# Fitting a nanobody to an acidic patch on a DUF3906 protein

How does a binder grip a surface crowded with negative charge that also displays an oily aromatic ring? Carboxylates give up their water reluctantly, while the ring has quite different needs. This is the problem posed by our target, a DUF3906 domain-containing protein from Bacillales.

Target sequence: MQRFLFEYEIISSGISREHSIVAKDEADAKNVAVERIADMEFTDVEDIKLGRLVKAIELKDTYYECEGCT

Starting nanobody (VHH): QVQLVESGGGLVQAGGSLRLSCAASGLTYTPSKMGWFRQAPGKEREFVAAIELDGGTEYADSVKGRFTISRDNSKNTQYLQMNSLKPEDTAVYYCAARAYDESSRYGYRSYWGQGTQVTVSS

Numbering runs sequentially along each chain, without an antibody scheme. Every structure and binding outcome here is computed, not measured.

The site spans the target's helical Glu35, Ala38, Asp39, Glu41 and Val45, its loop residues Phe42, Thr43 and Asp44, and Arg17 on a strand. Each trial swaps binder residues in the best design so far, called the template. We begin with the starting nanobody, which has no reliable predicted placement on the target.

## 1. Y106R and S110Y

If we make Y106R and S110Y in CDR3, do we lose affinity? No, we gain a great deal of predicted affinity.

A defined complex emerges. The binder's Arg106 forms salt bridges with the target's Asp44 and Glu46 and rests against Val45. Its Tyr110 hydrogen-bonds to the target's Asp39 and lies against Asp39, Phe42 and Thr43. A positive charge and a hydroxyl-bearing ring plausibly suit this mixed surface, though we cannot divide the credit. Both swaps enter the template.

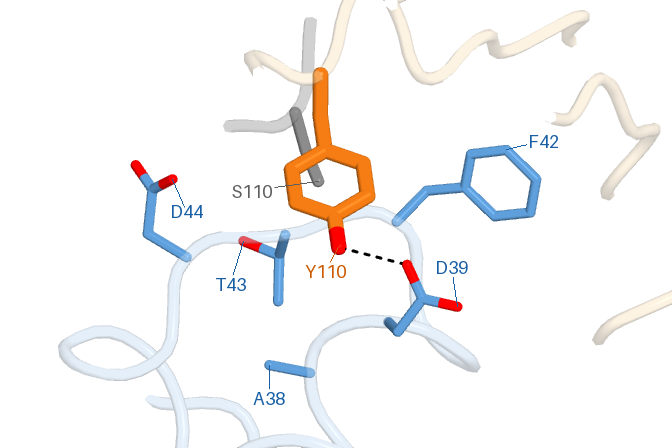
S110Y beside the target's Asp39, Phe42 and Thr43, with the old side chain gray, the new one orange and target residues blue. Here and below, any dashes link polar atoms that lie close in one sampled model; a bond that most other predictions lack is treated as absent in the text.

## 2. M34E and R98I

Do M34E in CDR1 and R98I in CDR3 cost us anything in binding? Yes, much of the predicted binding is lost.

In the template, Met34 grazes the target's Phe42, and Arg98 forms a salt bridge with the target's Asp39. The variant has no reliable placement. Removing a positive charge while adding a negative one probably works against so acidic a site.

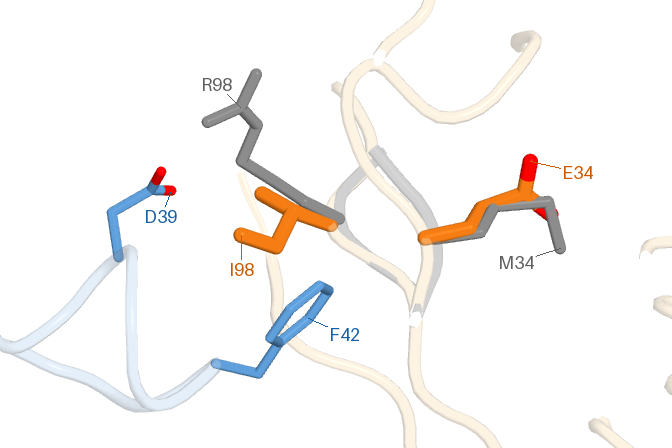
R98I and M34E near the target's Asp39 and Phe42, with the variant laid onto the template's pose.

## 3. A50V and Y110H

How would you rate A50V in CDR2 with Y110H: helpful, harmful or neutral? Very harmful, by prediction.

The binder's Ala50 only brushes the target's Phe42, and valine adds bulk there. Histidine keeps a ring at 110, but may be too short to reach the target's Asp39 while covering Phe42 and Thr43. The complex is no longer well defined, and either swap could be responsible.

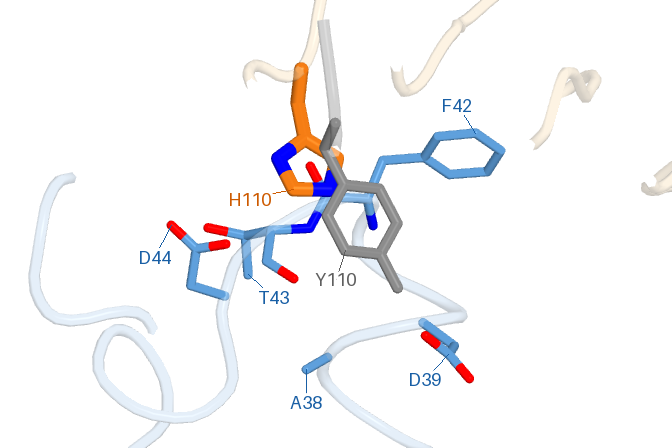
Y110H beside the target's Asp39, Phe42 and Thr43.

## 4. K33Y and R105H

If we make K33Y in CDR1 and R105H in CDR3, do we lose affinity? Yes, predicted affinity falls sharply.

The binder's Lys33 pairs with the target's Asp39 and leans on Phe42, while its Arg105 pairs with the target's Glu46. Tyrosine and histidine are mostly uncharged at neutral pH, so the loss of those salt bridges may explain why the variant finds no settled position.

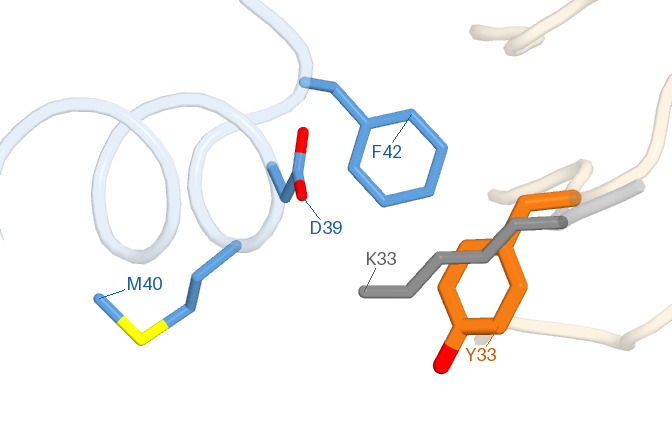
K33Y near the target's Asp39, Met40 and Phe42.

## 5. G35R, A96Y and Y110V

Does combining G35R in CDR1 with A96Y and Y110V in CDR3 cost us binding? Yes, the modelled loss is large.

The binder's Gly35 skims the target's Phe42, and its Ala96 sits against that ring. Arginine and tyrosine may crowd this space, while valine at 110 cannot hydrogen-bond through its side chain to the target's Asp39. No dependable complex remains.

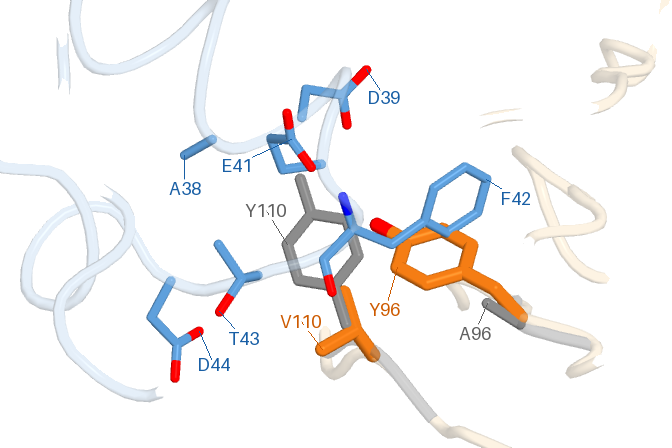
Y110V and A96Y around the target's Asp39, Phe42 and Thr43, with the variant laid onto the template's pose.

## 6. S103Y, R106Y and Y110S

Do S103Y, R106Y and Y110S, all in CDR3, help, hurt or make no difference? They hurt predicted binding badly.

The binder's Ser103 has no lasting target contact. The other swaps restore the starting residues, giving up the charge of Arg106 and the ring of Tyr110. As at the start, the placement is uncertain, and Tyr103 does not compensate.

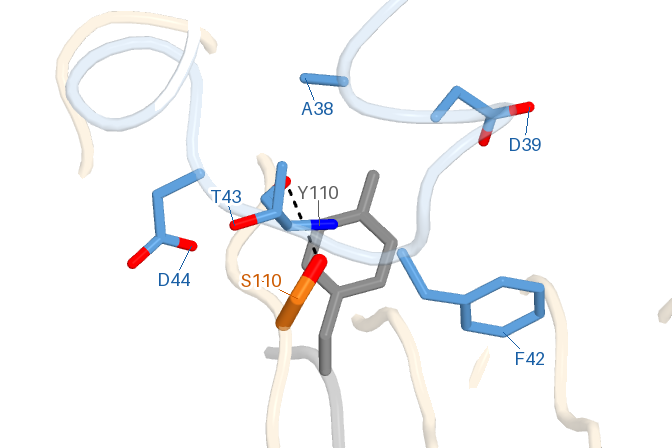
Y110S beside the target's Asp39, Phe42 and Thr43.

## 7. M34Q, R106Y and Y110S

If we make M34Q with R106Y and Y110S, do we lose affinity? Yes, computed affinity drops steeply.

The binder's Met34 has only a faint contact with the target's Phe42 to lose. Since the same reversions again leave the complex undefined, this time with a different companion, losing Arg106 and Tyr110 is the likelier cause.

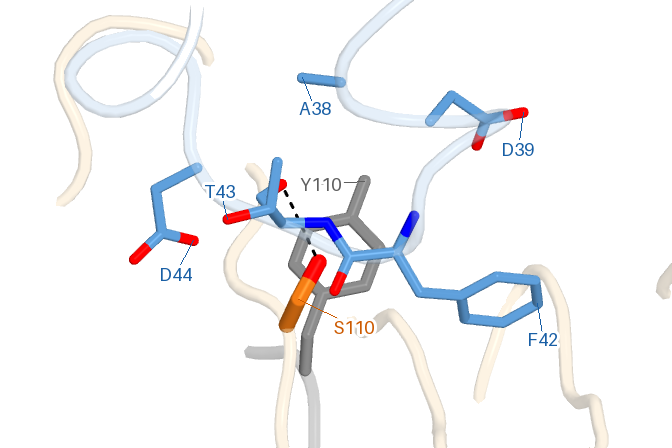
Y110S near the target's Ala38, Asp39, Phe42 and Thr43.

## 8. G35V and Y108F

Do G35V in CDR1 and Y108F in CDR3 cost us anything? No, the design gains predicted binding.

Val35 presses against the target's Phe42, which glycine only skimmed, plausibly filling a hydrophobic gap. Phe108 brushes the target's Asp39 and Asp44, where Tyr108 had no steady contact.

The pose also shifts. The binder's Arg106 now pairs with the target's Glu35 and Asp39, and its Arg109 with Asp44. The binder's Lys33 loses its bridge to Asp39, and its framework Phe37 and Glu44 leave the target's Glu41 and Ile15, respectively. With so much moving, neither swap earns the credit alone. Both join the template.

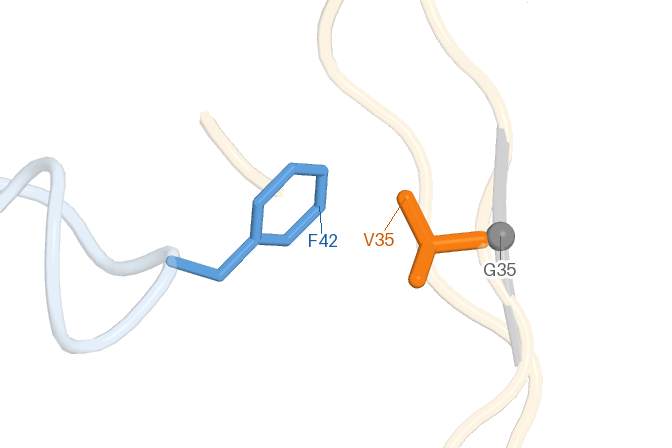
G35V beside the target's Phe42, with the earlier binder laid onto the variant's pose.

## 9. A97Y and Y110F

What is your verdict on A97Y and Y110F in CDR3: helps, hurts or neutral? The pair hurts predicted binding greatly.

Phe110 keeps the tyrosine's contacts with the target's Phe42 and Thr43 and its backbone hydrogen bond with Asp44, but lacks the hydroxyl that bonds to Asp39. Tyr97, like alanine, hardly reaches Phe42. The binder's Arg98 gains contact with Phe42, while its Arg106 loses the bridge to the target's Glu35. The lost polar contacts may matter, as may the bulk at 97.

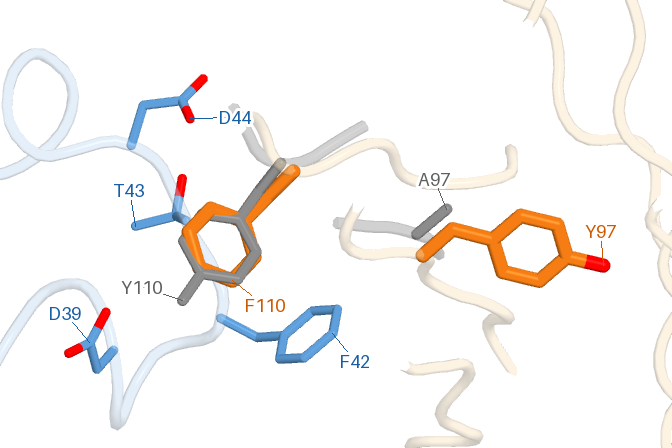
Y110F and A97Y near the target's Asp39, Phe42, Thr43 and Asp44.

## 10. V35G, R106Y and Y110S

If we make V35G, R106Y and Y110S, do we lose affinity? Yes, predicted affinity falls a long way.

This removes the valine against the target's Phe42, the arginine bridging its Glu35 and Asp39, and the tyrosine lying along its loop. What remains is the starting sequence plus Y108F, and that swap alone does not yield a credible complex.

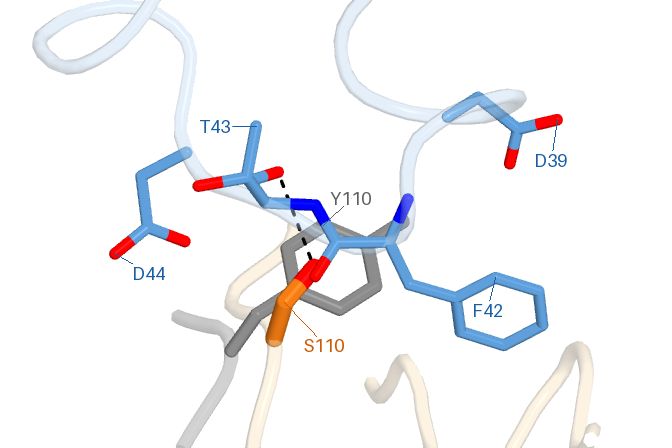
Y110S beside the target's Asp39, Phe42, Thr43 and Asp44.

## 11. R109N and Y110L

Is there a cost to R109N and Y110L in CDR3? Yes, a large one in predicted binding.

Asparagine cannot keep the salt bridge from the binder's Arg109 to the target's Asp44. Leucine offers hydrophobic bulk at 110, but neither a flat ring nor a hydroxyl for the target's Asp39. The placement becomes unreliable, and this trial cannot separate the two effects.

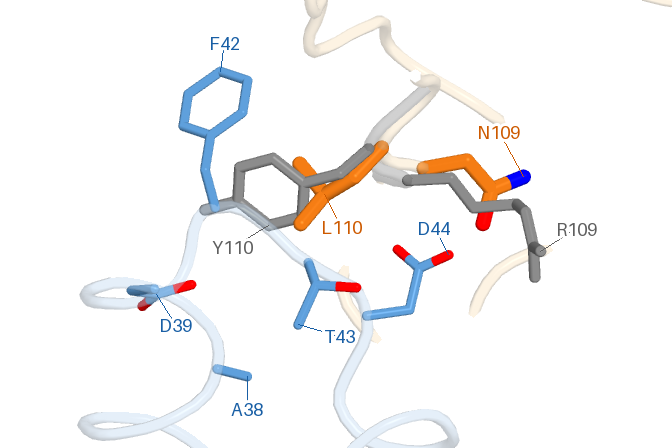
Y110L and R109N near the target's Asp39, Phe42 and Asp44, with the variant laid onto the template's pose.

## 12. M34W, G56D and R109S

How do M34W in CDR1, G56D in CDR2 and R109S in CDR3 rate: helpful, harmful or neutral? Helpful, according to the prediction.

Binder positions 34 and 56 make no steady target contact before or after. Ser109 only grazes the target's Asp44, giving up the arginine's salt bridge, and the binder's Tyr110 loses its packing against Asp44 while keeping the backbone hydrogen bond. The contacts do not explain the gain, but that salt bridge is evidently dispensable here. All three swaps enter the template.

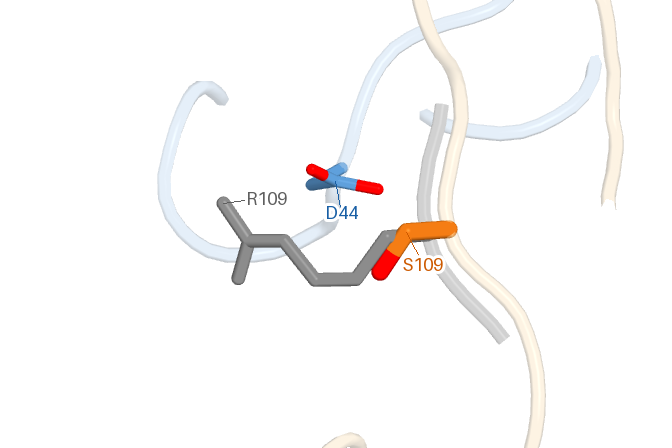
R109S beside the target's Asp44.

## 13. A96W and Y110K

If we make A96W and Y110K, do we lose affinity? Yes, modelled affinity falls heavily.

Tryptophan may be too large for the spot where the binder's Ala96 meets the target's Phe42. Lysine could in principle pair with the target's Asp39, but lacks the ring that Tyr110 lays against Phe42 and Thr43. Despite the added positive charge, no convincing complex forms.

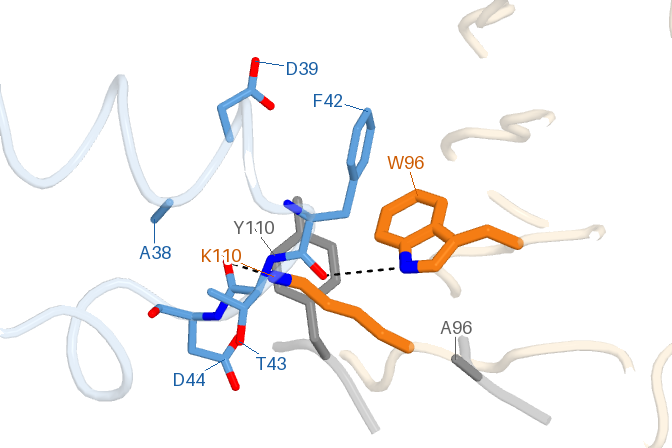
Y110K and A96W around the target's Asp39, Phe42 and Thr43.

## 14. R105N, F108E and Y110N

Do the CDR3 swaps R105N, F108E and Y110N cost us binding? Yes, predicted binding suffers severely.

The binder's Arg105, which now pairs with the target's Glu35, loses its charge. Glutamate puts a negative charge where Phe108 brushes the target's Asp39, and asparagine removes the ring at 110. Any of these could explain why the variant has no clear placement.

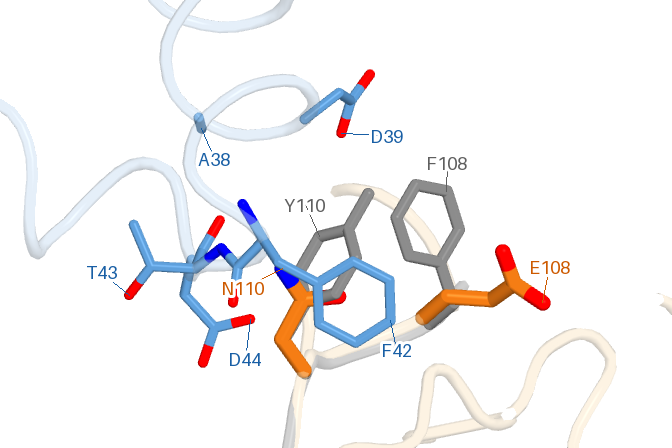
Y110N and F108E near the target's Asp39, Phe42 and Asp44, with the variant laid onto the template's pose.

## 15. A96T and A97T

Would you call A96T and A97T in CDR3 helpful, harmful or neutral? They are predicted to be very harmful.

Thr96 still meets the target's Phe42 and Thr97 still grazes it, as the alanines do. However, the binder's framework Trp112 loses its packing against that ring. The branched, polar side chains may disturb the fit around Phe42.

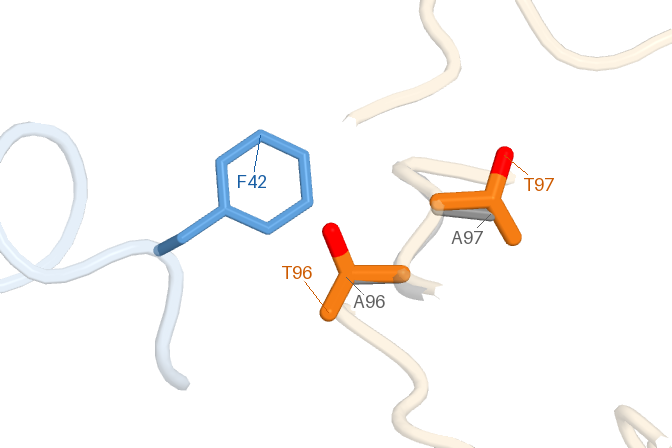
A96T and A97T beside the target's Phe42.

## 16. V35P, F108L and S109A

If we make V35P, F108L and S109A, do we lose affinity? Yes, expected affinity drops markedly.

The binder's Phe108 and Ser109 only brush the target's Asp39 and Asp44, respectively, whereas its Val35 sits firmly against Phe42. Proline could distort the strand at 35, making it a plausible but unproven reason that the complex becomes uncertain.

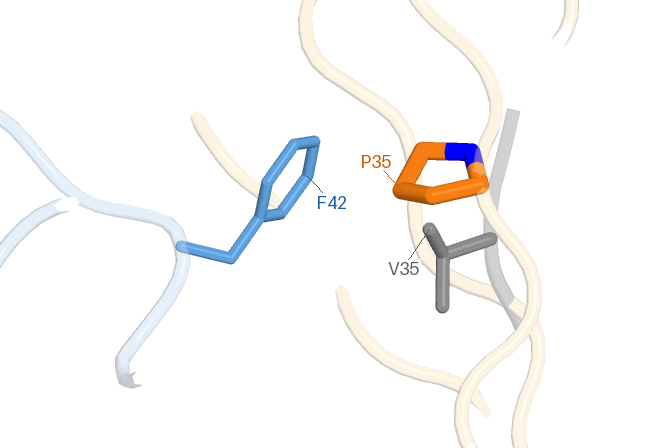
V35P beside the target's Phe42.

## 17. S109H and Y110F

Do S109H and Y110F cost us anything? Yes, some predicted binding is lost.

His109 lies against the target's Asp44 and hydrogen-bonds to it, where serine hardly makes contact. Phe110 keeps the packing against Phe42 and Thr43 and adds contact with Asp44, but no longer engages Asp39. Both variants with Y110F lose that hydrogen bond and fare worse, which suggests that the hydroxyl matters, though neither isolates it.

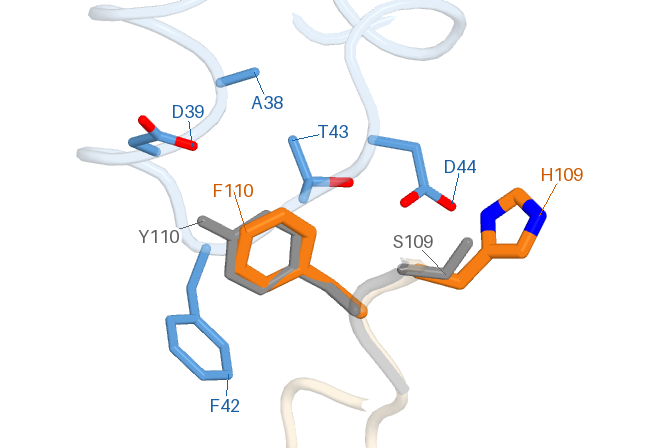
Y110F and S109H near the target's Asp39, Phe42, Thr43 and Asp44.

## 18. R105G and S109N

How would you rate R105G and S109N: helps, hurts or neutral? The pair hurts predicted binding considerably.

Glycine removes the binder's salt bridge from position 105 to the target's Glu35 and may loosen CDR3. Asparagine replaces a serine that only skims the target's Asp44. The variant has no trustworthy placement, like the others that give up Arg105.

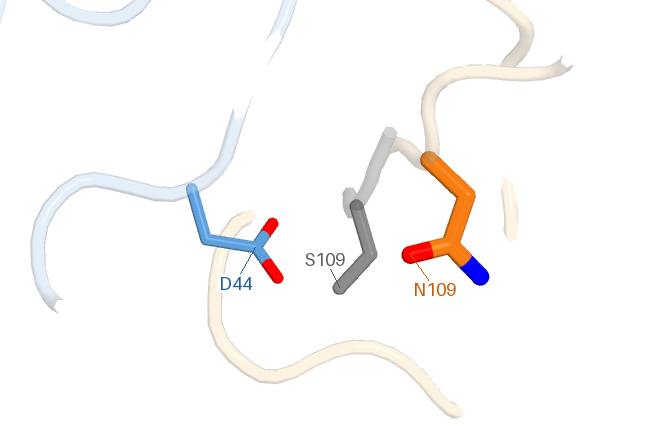
S109N beside the target's Asp44.

## What this target asks of a binder

The best design is the template from trial 12, carrying M34W, G35V, G56D, Y106R, Y108F, R109S and S110Y. Its predicted binding is far better than the starting nanobody's, and its modelled interface is moderately confident.

Final sequence: QVQLVESGGGLVQAGGSLRLSCAASGLTYTPSKWVWFRQAPGKEREFVAAIELDGDTEYADSVKGRFTISRDNSKNTQYLQMNSLKPEDTAVYYCAARAYDESSRRGFSYYWGQGTQVTVSS

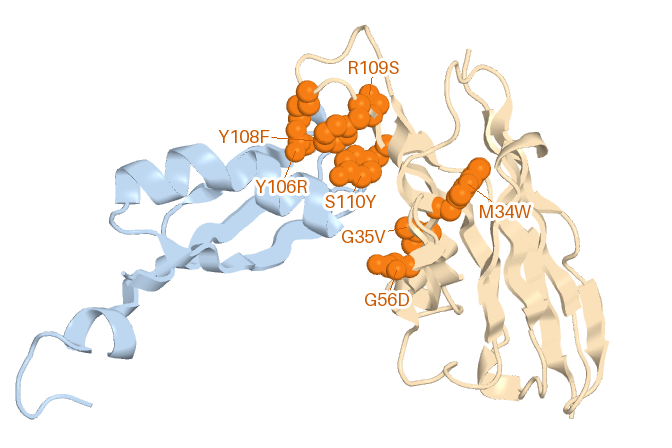
The final complex, with the target pale blue, the binder pale orange and side chains that differ from the start as orange spheres.

The predictions favor a close hydrophobic fit around the target's Phe42, supplied by the binder's Val35, Phe37, Ala96 and Trp112, the last of which also hydrogen-bonds to the Phe42 backbone. They favor tyrosine at binder position 110, with a ring for Phe42 and Thr43, a hydroxyl for Asp39 and a backbone bond to Asp44. For the acidic helix they favor arginines: the binder's Arg105 pairs with the target's Glu35, and its Arg106 with Glu35 and Asp39 while resting on Val45. The binder's Glu44 adds a salt bridge to the target's Arg17.

Because swaps came in groups, the cautions are inferences. The predictions argue against replacing Tyr110, removing the charge at 105 or 106, enlarging Ala96 or Ala97, and putting proline or arginine at 35. Yet they do not ask for a counter-charge at every carboxylate, since a small serine at 109 serves beside the target's Asp44.